Q: Which surface of the target does this nanobody cover? The target is large ribosomal subunit protein bL25 from Gammaproteobacteria.

Target: MFTIEATARKEQGKGASRRLRTSGKFPAIVYGGNQEPVAVEIDHDTTWNMQEKEGFYEQVIALMIDGKETKVKVQAVQRHPFKRKLTHVDFVRA

Starting nanobody: QVQLQESGGGLVQPGGSLRLSCAASGFTYRVLFESWVRQAPGEGREWVSDIDDRNGETFYADSVKGRFTIARDNVKNTLYLLMDSLKSDDTAVYYCARVDRDRDDDAELGIHWGQGTQVTVSS

Predicted structure:
């Protein structure tokens, strides 16, 4: 099972998301699963390396939000059209 | 910029009914997910109900299952919570939340929250 470290976002909006991506992170959102939705930020390069491995998009992932585990599955992913970059990920709680 | 405004709260007797509305304004490229969450005085937020706007699937907390119905009117861009058989334990401020995107090519993801509407169930 893959494990992803995430931090709850303090700022949202276009400027905040652009700054995250410039700093080597990307925004993601976690929703469903009988809990309110949460916006998070995640390290790009470690996640990119994980998502290249078989089963990443099909399995339950341990998402550690500020150290607390939430089990999720990838619901949708947005990638840069020309670069090897994740721009956003949607997680649904499993 | 998306703004959400709840309405329809009020004082109601036990066993009564209310319909909450959450009207959205502002441009949204795609609505993904919508929720109702409530907060009783001195308590943390409690999830109530979800609707997945991509497929229409609905979900309810056990405490409200069979009594509450979540629904969406796409023409009016309004989310509803139909509350029947209300109990004193349902007294809370009810908030709507929406997960949406403002663009398709460089997503600006956001969780948008309304300001809340008070529901009070007392005799």
């Amino acid at each position: 099972m893959f494990t992803i470290e995430a931090t709850a976002r303090k700022e949202q909006g276009k400027g905040a998301s652009r700054r995250l991506r410039t700093s080597g992170k990307f925004p993601a959102i976690v929703y469903g699963g009988n809990q309110e939705p949460v916006a998070v930020e995640i390290d790009h390069d470690t996640t990119w390396n994980m998502q290249e491995k078989e089963g990443f998009y099909e399995q339950v992932i341990a998402l550690m939000i500020d150290g607390k585990e939430t089990k999720v599955k990838v619901q949708a992913v947005q990638r840069h059209p020309f670069k090897r970059k994740l721009t956003h990920v949607d997680f649904v709680r499993a | 910029q998306v703004q959400l405004q709840e309405s329809g709260g009020g004082l109601v007797q036990p066993g009564g009914s209310l319909r909450l509305s959450c009207a959205a304004s502002g441009f949204t490229y795609r609505v993904l997910f919508e929720s109702w969450v409530r907060q009783a005085p001195g308590e943390g937020r409690e999830w109530v109900s979800d609707i997945d706007d991509r497929n229409g699937e609905t979900f309810y907390a056990d405490s409200v299952k069979g009594r509450f119905t979540i629904a969406r009117d796409n023409v009016k861009n309004t989310l509803y919570l139909l509350m029947d058989s209300l109990k004193s334990d349902d007294t809370a401020v009810y908030y709507c939340a929406r997960v949406d995107r403002d663009r398709d090519d460089d997503a600006e993801l956001g969780i948008h929250w309304g300001q809340g509407t008070q529901v009070t169930v007392s005799s």

A: It covers a face of beta strands, with adjoining loops and a helix. Numbering runs sequentially along each chain. The binder's F33, V99, L109 and I111 gather around target I29, Y31 and P37, while its R101, D102 and D106 form salt bridges with target D90, K14 and R21. All structures and binding effects here are computed, not measured.

Q: The starting design is the incumbent, the best so far. What do F33→V in CDR1 and E108→W and I111→W in CDR3 do?

A: The calculation disfavors them. They replace a ring against target Y31, a hydrogen bond partner for target S17 and an isoleucine nestled against target I29 and P37. Two tryptophans may be too bulky, but no reliable pose confirms that.

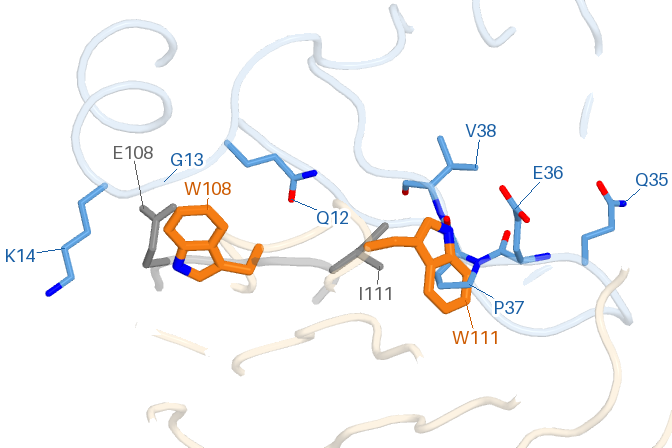
I111→W and E108→W, laid onto the earlier pose near target Q12, K14 and P37, with old side chains gray, new ones orange and target residues blue. The close-ups each come from a single predicted structure, whose polar contacts are dashed; only those that persist from model to model count as bonds in the text.

Q: What about R54→I in CDR2?

A: It comes out about even, so the incumbent stays. Arginine rests against target Q75, whereas isoleucine finds no lasting contact, suggesting that this packing adds little.

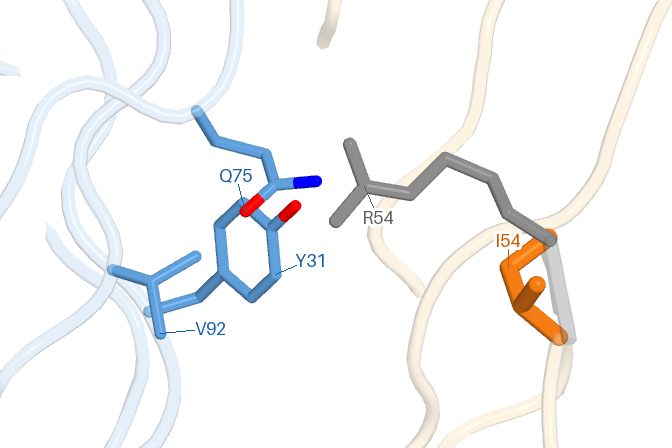
R54→I beside target Y31, Q75 and V92.

Q: And D50→T in CDR2 with E108→L?

A: This pair is disfavored. D50 grazes target G32 and N34, and leucine cannot reproduce a side-chain hydrogen bond to target S17. The variant's placement is uncertain, and either change could be responsible.

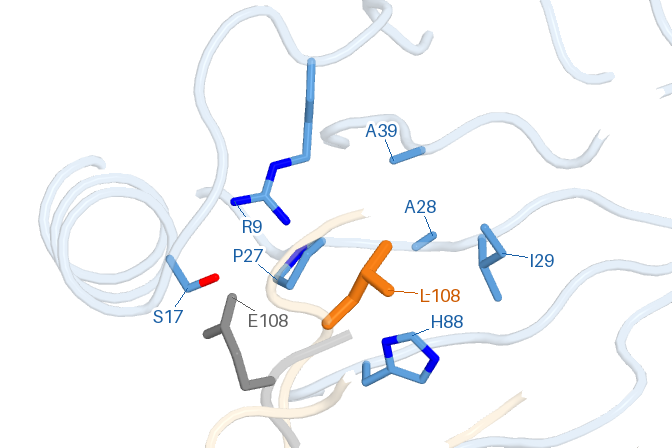
E108→L near target R9, S17 and P27.

Q: How do F33→A, L109→F and G110→S fare?

A: The calculation favors the incumbent over them. Alanine removes the ring beside target Y31, while the CDR3 changes add bulk near target I29. Without a dependable pose, lost packing cannot be told from crowding.

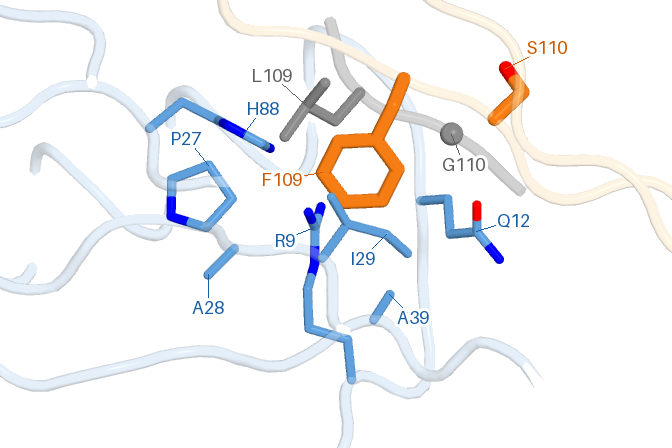
L109→F and G110→S near target Q12, I29 and H88.

Q: Suppose R101→H is paired with I111→W?

A: That variant is disfavored. Histidine is shorter than arginine and mostly neutral, so it probably gives up the salt bridge to target D90. Tryptophan may also fit poorly where I111 meets target P37, though the new geometry is unresolved.

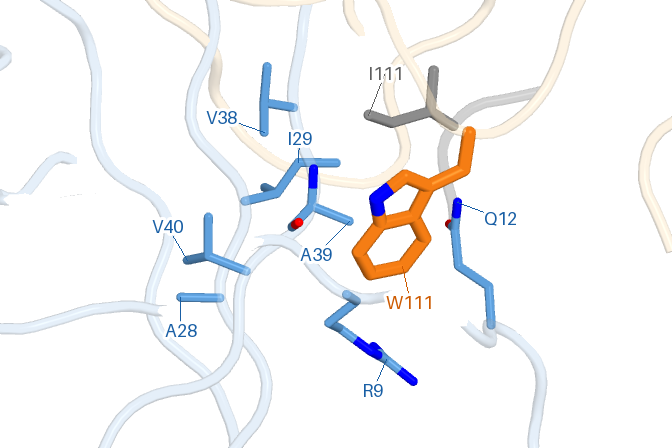
I111→W, laid onto the earlier pose near target Q12, I29 and A39.

Q: What happens with S35→A alone, in CDR1?

A: It is disfavored by the calculation. The change removes a hydroxyl from a residue that only brushes target P37. No trustworthy pose emerges, and the contacts don't explain the result.

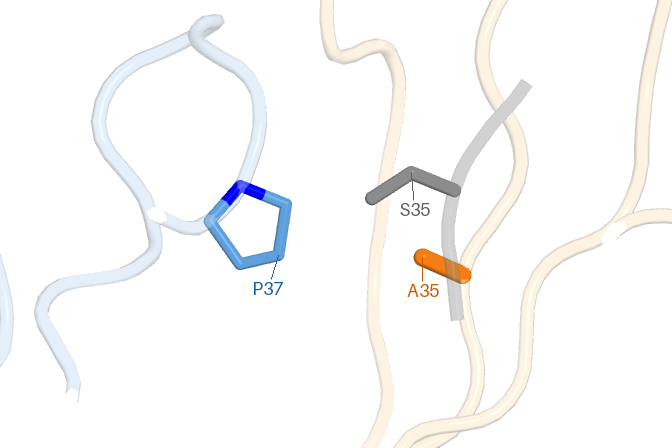
S35→A beside target P37.

Q: How about L32→Y in CDR1 with A107→K and I111→Y?

A: The calculation disfavors this set and cannot place it reliably. L32 lies at the edge of target D90, A107 near target R21, and I111 against target I29 and P37. All three side chains grow, and lysine brings like charges close, so crowding or repulsion is plausible.

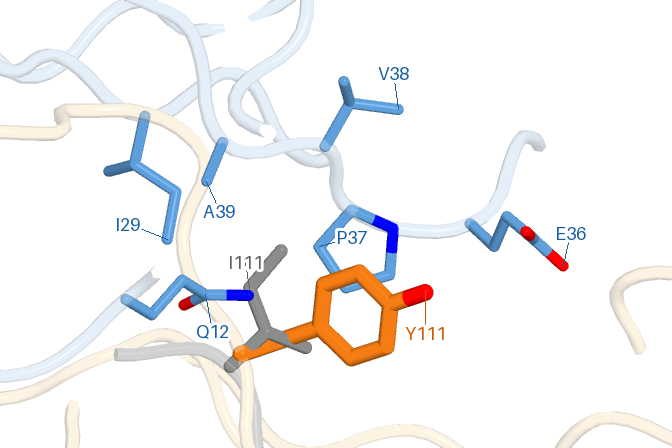
I111→Y, laid onto the earlier pose near target Q12, I29 and P37.

Q: What does R54→L give?

A: Roughly a tie, leaving the incumbent in place. The pose is uncertain, but arginine's contact with target Q75 again seems dispensable.

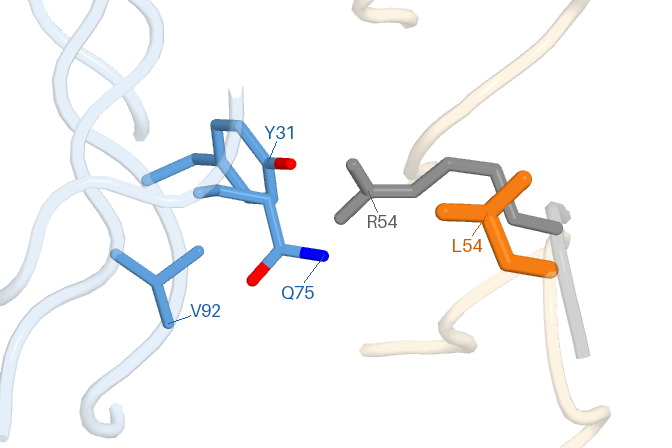
R54→L near target Y31, Q75 and V92.

Q: And R54→N with V99→F in CDR3?

A: Together they are disfavored. V99 sits among target I29, Y31 and P37, where a rigid ring may not fit. The tolerance seen at binder position 54 points toward phenylalanine as the cause, though there is no firm pose to inspect.

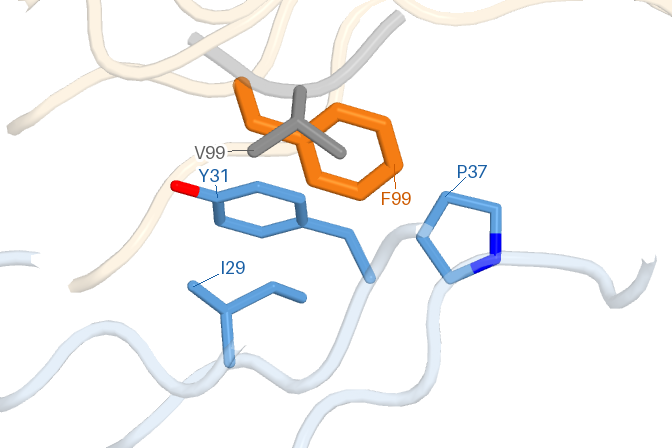
V99→F among target I29, Y31 and P37.

Q: What about R54→S with V99→L?

A: The calculation favors this variant, and it becomes the incumbent. L99 meets the same target residues as valine, I29, Y31 and P37, and may fill that nonpolar patch more fully. S54 has no stable contact in this model, and binder L109 leaves target H88. Both changes carry forward, with neither isolated.

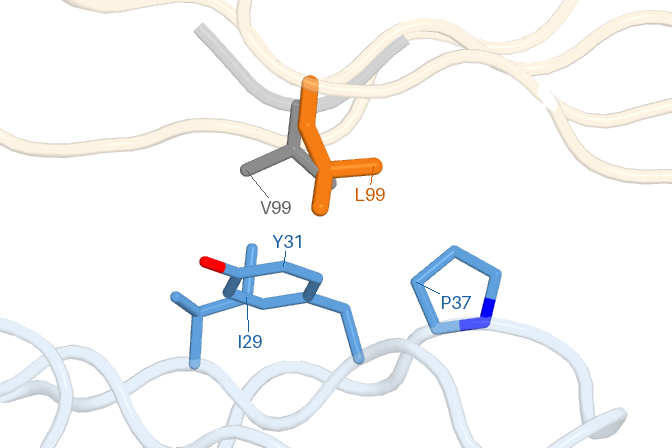
V99→L among target I29, Y31 and P37.

Q: From there, what do F33→Y and G110→T do?

A: They are strongly favored, and both enter the incumbent. Y33 lies against target Y31 and G32 just as phenylalanine does. T110 skims target Q12, without glycine's light touch on target I29, and binder L99 also loses I29. These contacts don't account for so large a gain.

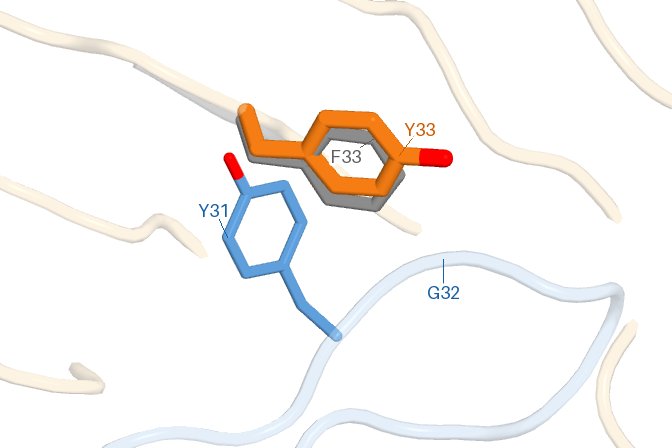
F33→Y beside target Y31 and G32.

Q: How do D52→I and E57→R in CDR2 fare with D106→V in CDR3?

A: This trio is favored by the calculation and makes the new incumbent. Neither CDR2 acid holds a steady contact, whereas I52 packs against target Y31 and V92, and R57 just reaches the target's C-terminal end. V106 trades the salt bridge with target R21 for packing against target Q78.

The pose also shifts. Binder L32, Y33 and framework W47 gain target Y31, P37 and E36, respectively, while binder R45, A107 and E108 lose target E36, Q78 and S17. Broader packing may outweigh the lost polar bonds.

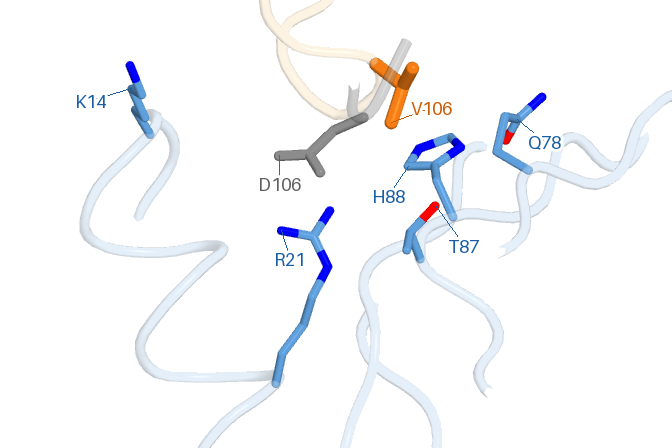
D106→V near target R21, Q78 and H88.

Q: What does the neighboring change A107→L do?

A: The calculation disfavors it. Alanine sits against target P27, but leucine lies against target Q78, T87 and H88, and binder V106 loses Q78. Binder E108 also swaps its hydrogen bond from the target's G13 backbone to S17. The larger side chain seems to rearrange the loop at its neighbors' expense.

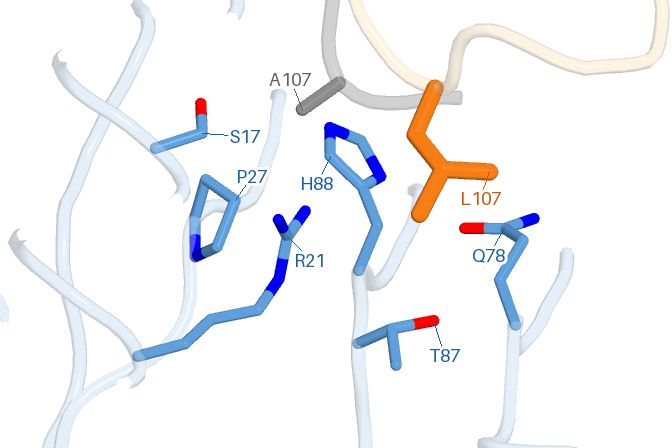
A107→L near target P27, Q78, T87 and H88.

Q: And Y33→A?

A: Alanine is favored, and this variant takes over as incumbent. It keeps contact with target Y31 while giving up target P37. A ring is evidently unnecessary in this setting, perhaps because binder L32 and I52 now also cover target Y31.

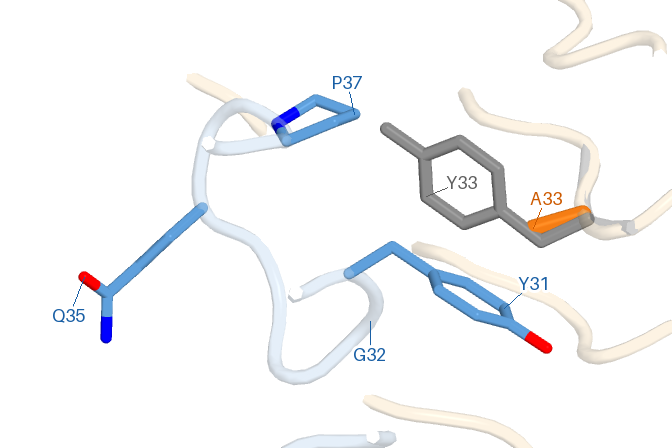
Y33→A beside target Y31, G32 and P37.

Q: What comes of F59→L in CDR2 with V106→Y?

A: They are strongly disfavored by the calculation. F59 spans target G32, G33 and V92, while leucine retains only G32. Y106 keeps target Q78 and adds H88, and nearby CDR3 residues gain contacts too. Losing a flat ring over the glycines may be costly, but the tyrosine could share the blame.

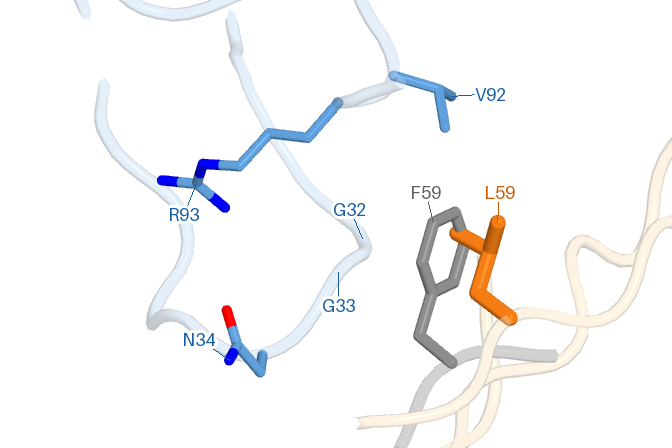
F59→L near target G32, G33 and V92.

Q: What about L99→V, V106→P and L109→H, all in CDR3?

A: The combination is disfavored. Valine exchanges target Y31 for I29, proline hardly reaches target Q78, and histidine keeps target I29 while adding a hydrogen bond to H88. The pose moves, gaining salt bridges but costing binder W47 its hold on target E36 and P37, and binder D50 its bond to the target's N34 backbone. The new polar contacts apparently don't compensate.

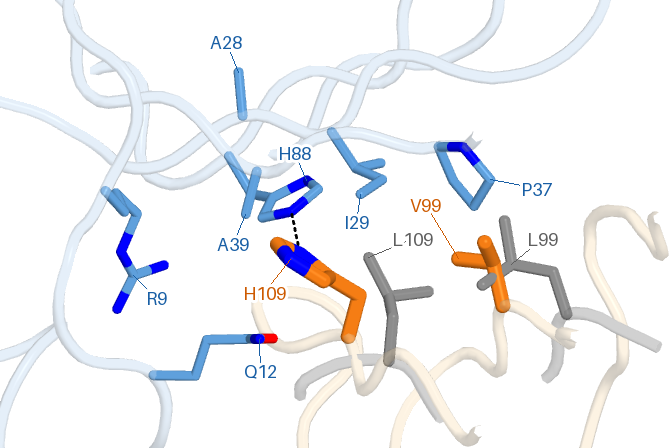
L109→H and L99→V near target I29, P37 and H88.

Q: How does R30→G in CDR1 do with L109→F and I111→V?

A: The calculation disfavors this variant. Binder position 30 has no regular contact either way. F109 keeps target I29 and adds A39, and CDR3 gains polar bonds to target R9 and S17, but the shorter V111 scarcely meets target P37. That loss may matter, as may glycine's flexibility.

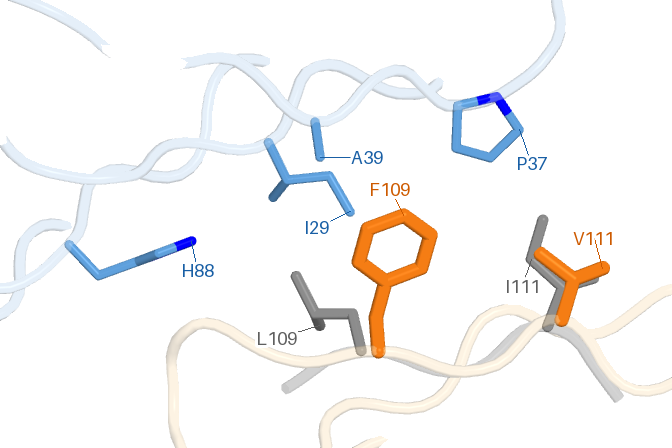
L109→F and I111→V near target I29, P37 and A39.

Q: And V106→D, restoring the starting residue?

A: The reversal is disfavored. Aspartate loses valine's packing against target Q78 without recovering the salt bridge to target R21, and binder R101 loses its hydrogen bond to target H88. Because it stands alone, this change supports valine over aspartate in the current design.

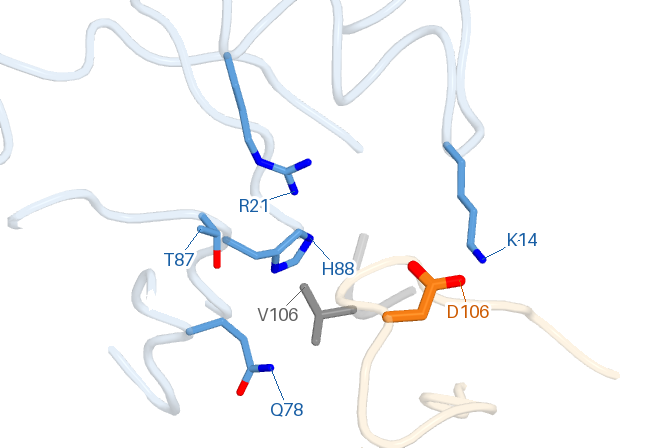
V106→D near target R21, Q78 and H88.

Q: Which design is best overall?

A: The incumbent carrying F33→A, D52→I, R54→S, E57→R, V99→L, D106→V and G110→T. The calculation strongly favors it over the start, and its interface is predicted with confidence.

Final nanobody: QVQLQESGGGLVQPGGSLRLSCAASGFTYRVLAESWVRQAPGEGREWVSDIIDSNGRTFYADSVKGRFTIARDNVKNTLYLLMDSLKSDDTAVYYCARLDRDRDDVAELTIHWGQGTQVTVSS

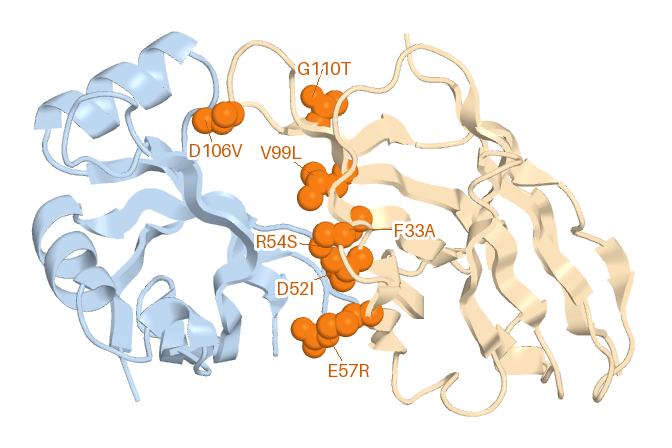
The whole final complex, with the target pale blue, the binder pale orange and side chains that differ from the start as orange spheres.

Q: So what does this target want from a binder?

A: The predictions favor small or medium nonpolar side chains around target I29, Y31, P37 and V92, supplied by binder L32, A33, I52, L99, L109 and I111. The binder's aromatic W47 and F59 cover the target loop from G32 to P37. In CDR3, single changes support valine over aspartate at 106, against target Q78, and alanine over leucine at 107, against target P27.

Polar contacts surround this packing in the model. Binder R101 pairs with target D90 and H88, binder D50 and E108 bond to the target backbone, and S54, at a tolerant binder position, bonds to target Q75.

The predictions discourage aromatic replacements at binder positions 99, 106, 108, 109 and 111, and the loss of F59 or R101, although each warning comes from combined changes. They also caution against chasing extra contacts, since a side chain that reaches more of the target can displace its neighbors.